The binder, a nanobody, covered a patch of an SH3 domain-containing protein from Amycolatopsis where loops rich in aspartate and glycine run beside strands bearing a tryptophan and a threonine.

Target: MDCSHPHSNKDSASGRTTTVLRYRTGPQNNCTALGQAARGTLIYYHCWTSGESVGGVSTWTWGRVAGTQHEGWFSDKYLDDGGSTKKC

Starting binder: QVQLVESGGGLVQAGGSLRLSCTASGRTSRIKVYAWFRQAPGKERDRVSAINTVLDRIWYHDSVKGRFTISRDNAKNTVYLQMNSLKPEDTAVYYCAASFFKFDTIDEDFFYWGQGTQVTVSS

In silico complex, binder last:
């Protein structure tokens, strides 16, 4: 598993973080955190891919933090609707 | 939050047919997987069938392949289980389940559950 995974803006959906949530360079917890979103932060989804299992959920969503230019991989475990439905 | 209500259970003779329905309400547009489970007296709950709406995949337990068909009507937020060629060993409480997560083999802890509907197949 690497910390640089392809992504593209395929999804117009959004969801909110259910906890304080770091977003990362790749879909693994050992990948560098690019930033951290507070609980309830709106994320505009781009696409999803498989990655490290977090609490029984092994899918991750690339998205942008609303109101910012910050993007990264968010574990779907902590997105209130389970993340994007568009495969990267 | 999702609520699931099953219907269509009952008593049927072996070789007969039943169609179970499961109507979802609440955050239904976020549901990615619907599944049917069953639990016979004294046994663990078994997964019978599932439909993954993101991957467009359908799964059946080997014991029901060719006899049971899962389908859905997205406009009605309803999933069906058509059960044909029923056998006494199909007797169980049948549960509808739904999940927001995308893969086919989701841990039971990640499902919302209906209350179940009894299916009894007499010989």
């Amino acid at each position: 598993m690497d910390c640089s995974h392809p992504h593209s803006n395929k999804d117009s959906a959004s969801g909110r973080t259910t906890t304080v949530l770091r977003y990362r360079t790749g879909p693994q917890n050992n990948c560098t955190a690019l930033g951290q979103a507070a609980r309830g932060t709106l994320i505009y989804y781009h696409c999803w891919t498989s990655g490290e299992s977090v609490g029984g959920v092994s899918t991750w969503t690339w998205g942008r933090v609303a109101g910012t230019q910050h993007e990264g991989w968010f574990s779907d475990k902590y997105l209130d609707d389970g993340g994007s439905t568009k495969k990267c | 939050q999702v609520q699931l209500v099953e219907s269509g259970g009952g008593l049927v003779q072996a070789g007969g047919s039943l169609r179970l329905s499961c109507t979802a309400s609440g955050r239904t547009s976020r549901i990615k997987v619907y599944a049917w489970f069953r639990q016979a007296p004294g046994k663990e709950r078994d997964r019978v069938s599932a439909i993954n709406t993101v991957l467009d995949r359908i799964w059946y337990h080997d014991s029901v392949k060719g006899r049971f068909t899962i389908s859905r009507d997205n406009a009605k937020n309803t999933v069906y289980l058509q059960m044909n060629s029923l056998k006494p060993e199909d007797t169980a409480v049948y549960y509808c389940a739904a999940s927001f997560f995308k893969f086919d083999t989701i841990d039971e802890d990640f499902f919302y559950w209906g209350q179940g509907t009894q299916v009894t197949v007499s010989s």

All structures and binding effects described here were computed, not measured. Numbering runs sequentially along each chain, with no antibody scheme. Edits were always made in the binder, on the best design so far, called the baseline.

## Round 1

Val54Pro+Leu55Val+Phe101Trp altered CDR2 residues lying against target Thr85 and Trp48, and a CDR3 ring resting on target Val57 and Gly82. The predicted result was a large regression from the baseline. No reliable pose emerged. Proline may have distorted CDR2, or tryptophan outgrown the available space.

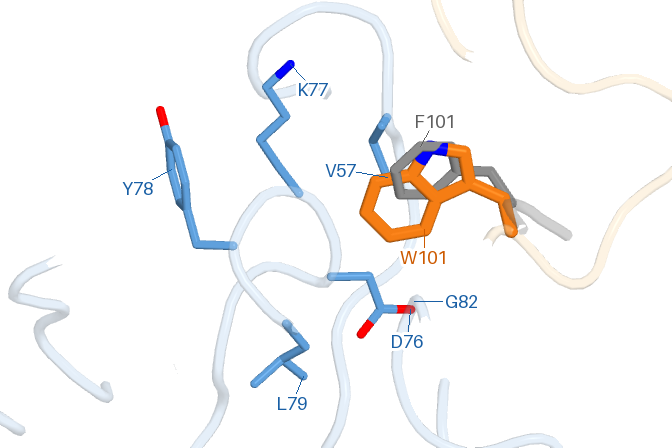
Phe101Trp near target Val57, Asp76 and Gly82, with the old side chain gray, the new one orange and target residues blue. Throughout, dashed lines are the polar contacts of just the one model drawn; only those that persist from model to model count as bonds in the text.

## Round 2

Lys32Ser+Val54Met+Leu55Tyr replaced a CDR1 lysine hydrogen-bonded to the backbone of target Asp81, along with the residues touching target Thr85 and Trp48. These substitutions reduced predicted affinity. The binder's placement was uncertain, but serine was plausibly too short to make lysine's bond.

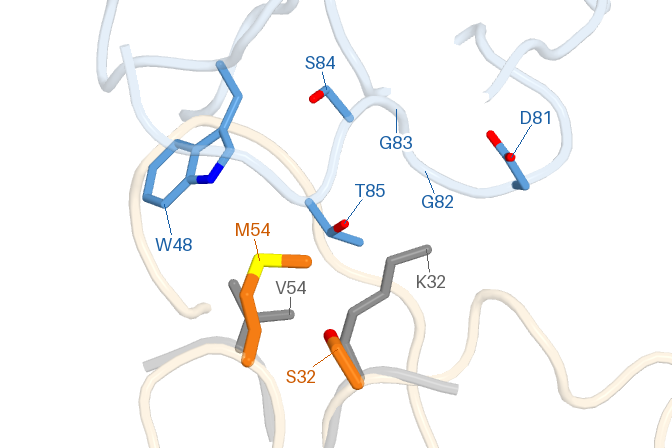
Lys32Ser and Val54Met, overlaid on the baseline pose, near target Trp48, Asp81 and Thr85.

## Round 3

Leu55Ala+Phe101Asn+Phe110Trp changed side chains that met target Trp48, Val57 and Gly82, and Lys77, respectively. Compared with the baseline, the binder showed a large loss of predicted affinity and had no dependable pose. Alanine and asparagine both offer less nonpolar surface, which may have loosened the fit.

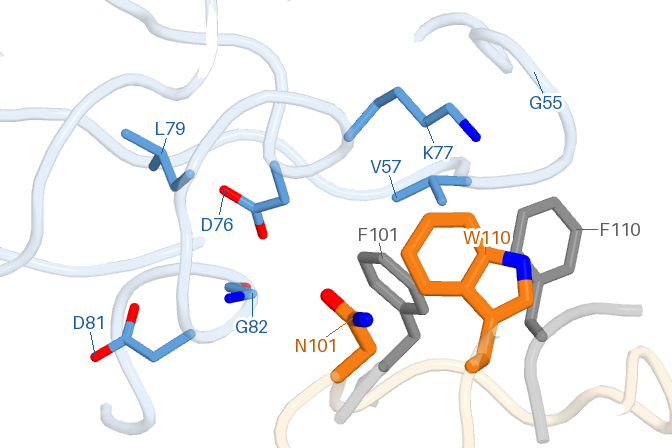
Phe110Trp and Phe101Asn near target Val57, Lys77 and Gly82.

## Round 4

Val54Thr+Phe101Asp+Phe103Ser put polar groups where the binder had touched target Thr85, Val57 and Gly82, and Ser58 and Thr59. The prediction fell far below the baseline. With no trustworthy pose, a likely explanation was the removal of aromatic packing, compounded by negative charge facing an acidic surface.

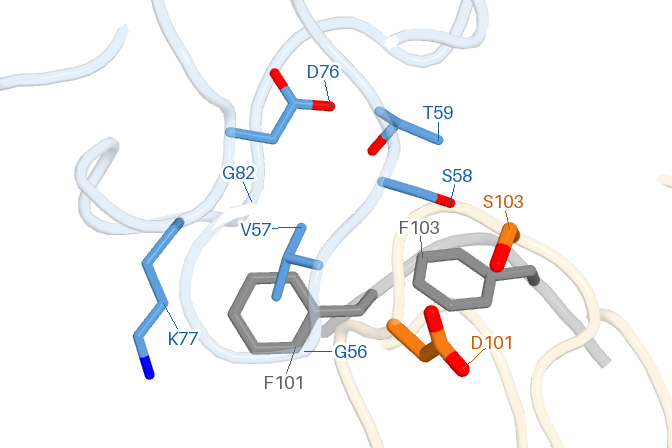
Phe101Asp and Phe103Ser, overlaid on the baseline pose, near target Val57, Thr59 and Asp76.

## Round 5

Arg30Tyr+Val54Ile+Leu55Arg exchanged an arginine salt-bridged to target Asp81 and the CDR2 residues against target Thr85 and Trp48. The edits sharply reduced predicted affinity, leaving the pose unresolved. Tyrosine cannot form a salt bridge, and an arginine in another loop may have been no substitute.

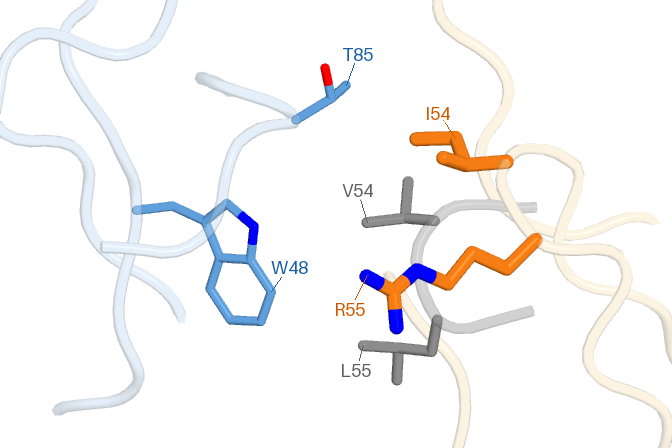
Leu55Arg and Val54Ile, overlaid on the baseline pose, near target Trp48 and Thr85.

## Round 6

Arg27Lys+Phe100Asp+Phe101Tyr altered an arginine that paired with target Asp80 and bonded to its backbone, plus rings lying on target Asp81, Val57 and Gly82. Relative to the baseline, this binder lost much predicted affinity. No convincing pose was found; repulsion between the new aspartate and target Asp81 was one possible cause.

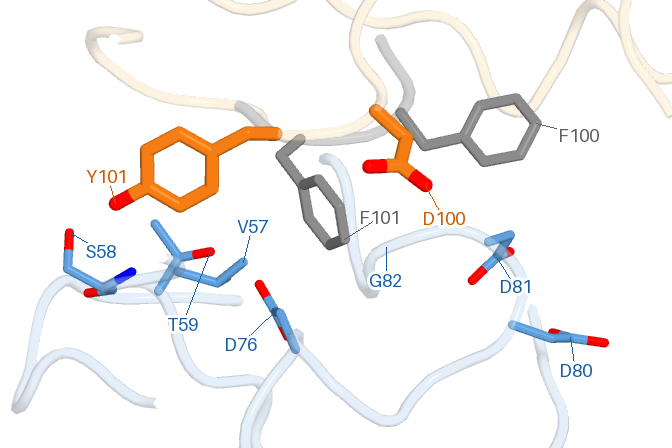
Phe101Tyr and Phe100Asp, overlaid on the baseline pose, near target Val57, Asp80 and Asp81.

## Round 7

Arg27Lys+Arg30Lys+Phe103Leu conservatively replaced the partners of target Asp80 and Asp81 and the ring against target Ser58 and Thr59. The computed outcome was a regression, with no firm placement. Charge and hydrophobicity were preserved, so shape may have mattered: lysine lacks arginine's broad hydrogen-bonding head, and leucine lacks a flat face.

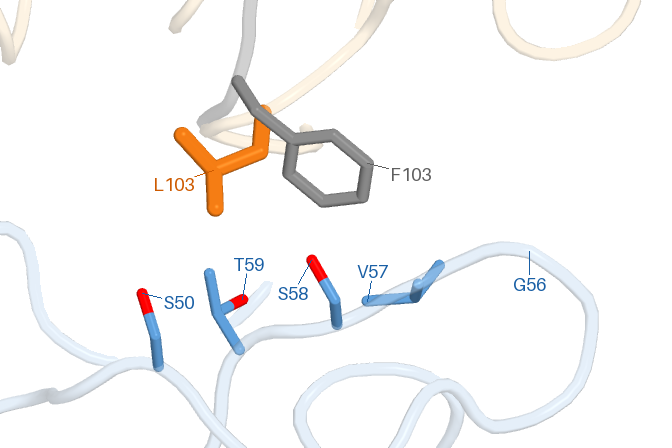
Phe103Leu near target Val57, Ser58 and Thr59.

## Round 8

Arg30Asn+Lys32Phe+Lys102Tyr replaced both basic residues engaging target Asp81, and Lys102. That lysine lay along target Trp48 and Thr59, formed a salt bridge with Asp76, and bonded to the Gly82 and Ser84 backbones. The substitutions greatly reduced predicted affinity and gave no credible pose. Stripping positive charge from this acidic interface was the probable cause.

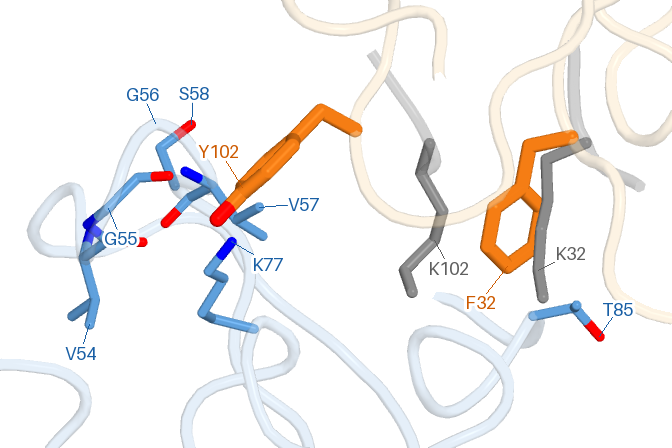
Lys102Tyr and Lys32Phe, overlaid on the baseline pose, with target Val57, Lys77 and Thr85.

## Round 9

Arg27Val+Val54Leu+Phe110Ile changed the arginine paired with target Asp80 and the residues against target Thr85 and Lys77. In comparison with the baseline, the binder gained predicted affinity, and all three edits were carried forward.

Val27 made no lasting contact, Leu54 still met target Thr85, and Ile110 only grazed target Gly55, Gly56, Val57 and Lys77. Binder Arg30 moved its salt bridge from target Asp81 to Asp80 and bonded to the latter's backbone. Binder Phe101 gained contact with target Asp76, while binder Leu55 left target Trp48. Arg30 apparently took over Arg27's role, though the contacts did not clearly explain the gain.

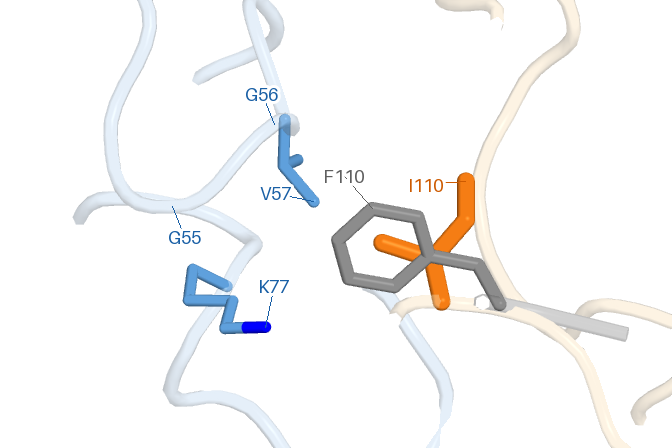
Phe110Ile near target Gly55, Gly56, Val57 and Lys77.

## Round 10

Lys32Leu+Leu54Pro+Asp104Trp altered the lysine bonded to the target Asp81 backbone, the leucine on target Thr85, and an aspartate without a stable partner. The prediction was a steep regression, and the pose was indeterminate. Leucine's side chain cannot donate a hydrogen bond, and proline may have strained CDR2.

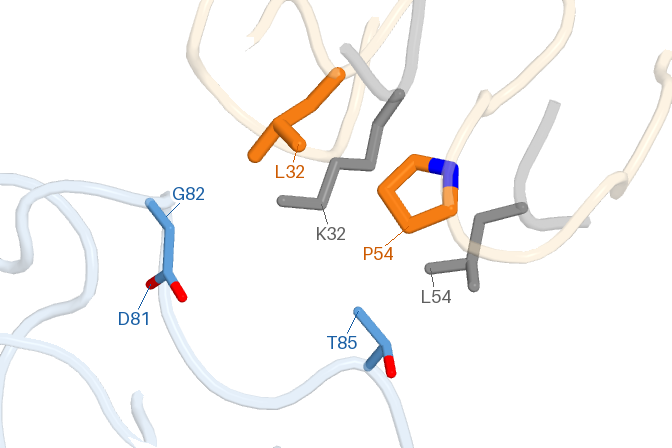
Lys32Leu and Leu54Pro near target Asp81, Gly82 and Thr85.

## Round 11

Arg30Ser+Leu54Asn+Glu108Ser replaced the arginine spanning target Asp80 and Asp81, the leucine on target Thr85, and a glutamate lacking persistent contact. These edits greatly weakened predicted binding. No pose could be trusted, but with Arg27 already gone, target Asp80 presumably lost its remaining charged partner.

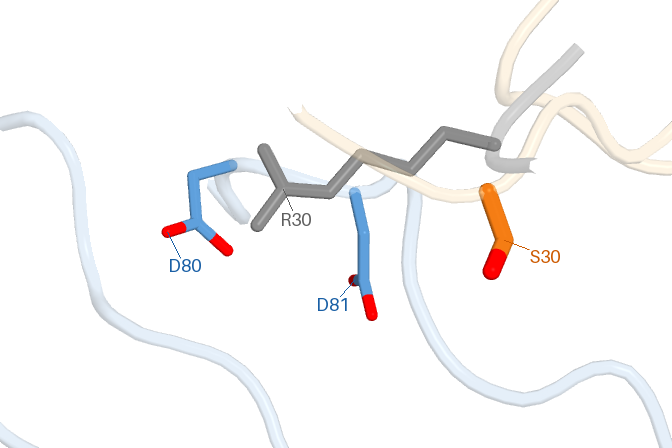
Arg30Ser near target Asp80 and Asp81.

## Round 12

Arg30Glu+Leu54Thr+Phe101Leu changed the same arginine and leucine, plus the ring now nestled among target Val57, Asp76, Lys77 and Gly82. Against the baseline, the binder showed a large predicted loss and no settled placement. Glutamate would probably repel target Asp80 and Asp81, and the smaller side chains may have left gaps.

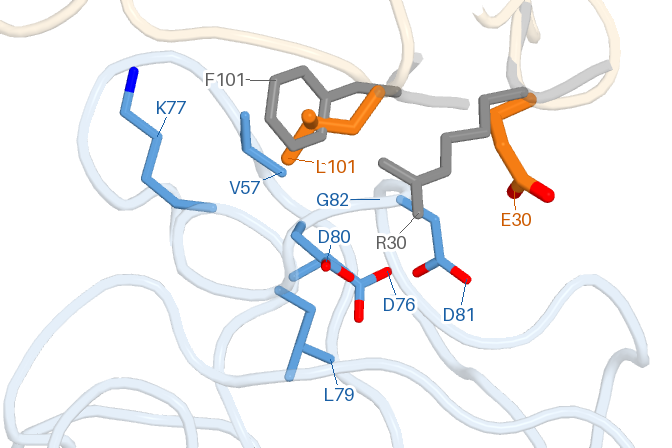
Phe101Leu and Arg30Glu, overlaid on the baseline pose, near target Val57, Asp80 and Asp81.

## Round 13

Arg30Ser+Phe100Thr+Ile106Gly shortened the arginine at target Asp80 and Asp81, the ring on target Asp81, and an isoleucine with no regular contact. The computed result was a major regression without a reliable pose. The acidic loop likely lost both charge pairing and cover, while glycine may have made CDR3 more flexible.

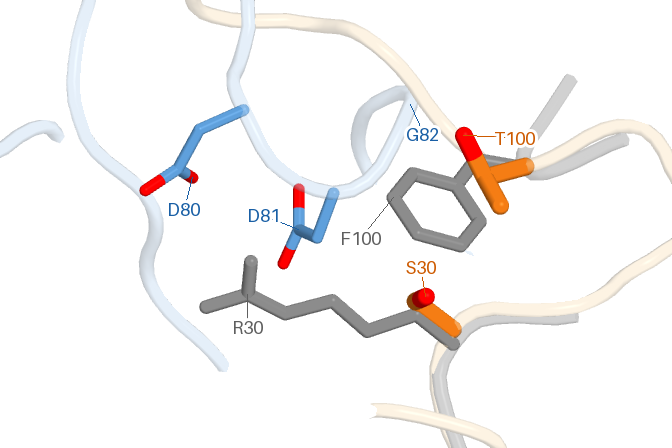
Arg30Ser and Phe100Thr, overlaid on the baseline pose, near target Asp80, Asp81 and Gly82.

## Round 14

Asp104Ala+Asp107Gln+Ile110Thr replaced an unengaged aspartate, another resting on target Gly56, and the isoleucine skimming target Gly55 through Val57 and Lys77. The substitutions enhanced predicted affinity, and this design became the baseline.

Ala104 brushed target Gly56, Gln107 lay against target Gly55 and Gly56, and Thr110 settled on Gly56. Binder Thr105 gained a backbone-to-backbone hydrogen bond with that same glycine. Glycines leave the main chain accessible, and shedding negative charge may have let CDR3 approach more closely. No edit could be credited alone.

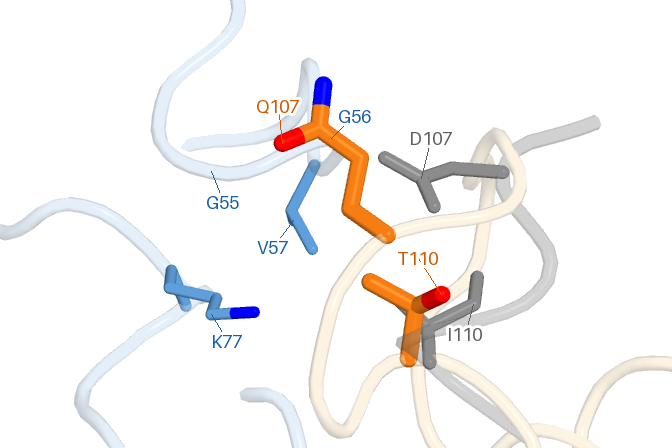
Ile110Thr and Asp107Gln near target Gly55, Gly56, Val57 and Lys77.

## Round 15

Arg30Lys+Phe103Leu+Gln107Asn altered the arginine touching target Asp81 and bonded to the Asp80 backbone, the ring now on target Trp48 and Thr59, and the glutamine over target Gly55 and Gly56. Compared with the baseline, predicted affinity dropped steeply, and the pose was uncertain. As in round 7, similar chemistry may not have compensated for different shape and reach.

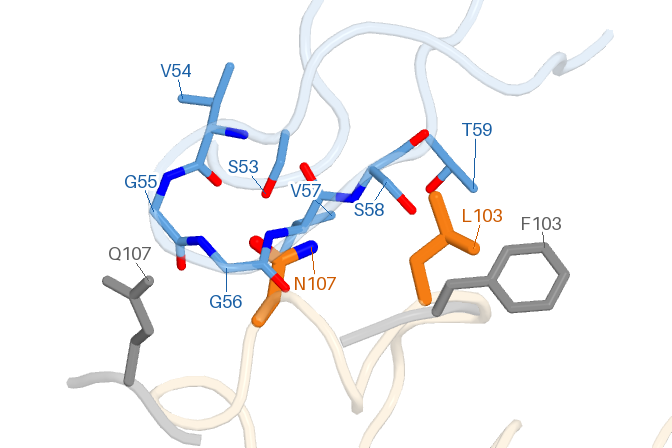
Phe103Leu and Gln107Asn, overlaid on the baseline pose, near target Gly55, Gly56 and Thr59.

## Round 16

Arg30Tyr+Phe100Ser+Phe103Val replaced the arginine at target Asp80 and Asp81 and the rings against target Asp81, Trp48 and Thr59. The predicted outcome was a large regression, with no dependable pose. Smaller side chains probably could not supply the rings' packing, nor tyrosine the arginine's charge.

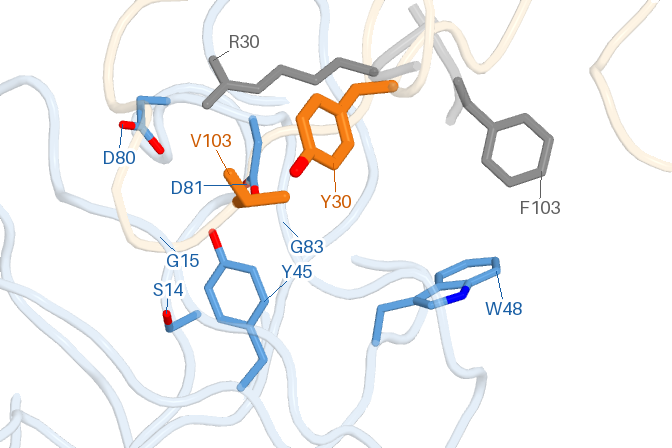
Phe103Val and Arg30Tyr, overlaid on the baseline pose, with target Trp48, Asp80 and Asp81.

## What the target favored

The best design came from round 14 and carried Arg27Val+Val54Leu+Asp104Ala+Asp107Gln+Phe110Thr. It was predicted to bind far better than the start, with moderate confidence in its interface.

Final binder: QVQLVESGGGLVQAGGSLRLSCTASGVTSRIKVYAWFRQAPGKERDRVSAINTLLDRIWYHDSVKGRFTISRDNAKNTVYLQMNSLKPEDTAVYYCAASFFKFATIQEDTFYWGQGTQVTVSS

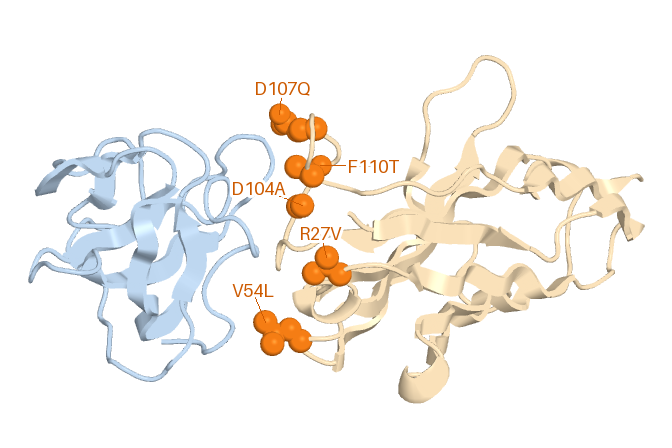
The final complex, with the target pale blue, the binder pale orange and side chains differing from the start as orange spheres.

The predictions favored a core of basic and aromatic binder residues: Arg30 and Lys32 bonding to the backbone at target Asp80 and Asp81, Lys102 pairing with target Asp76, and phenylalanines at 100, 101 and 103 covering target Asp81, Val57, Gly82, Trp48 and Thr59. Every losing round disturbed this core, and neither winning round edited it, although grouped edits left each residue's importance an inference.

Around that core, the predictions favored binder Leu54 against target Thr85 and neutral Ala104, Gln107 and Thr110 beside target Gly55 and Gly56, with backbone bonds from binder Thr105 and Glu108 to target Gly56 and Lys77. Binder Arg27 and Phe110 were replaceable. The changes to avoid, on these predictions, were acids facing the target's aspartates, proline at binder position 54, and replacements of the core residues, even conservative ones.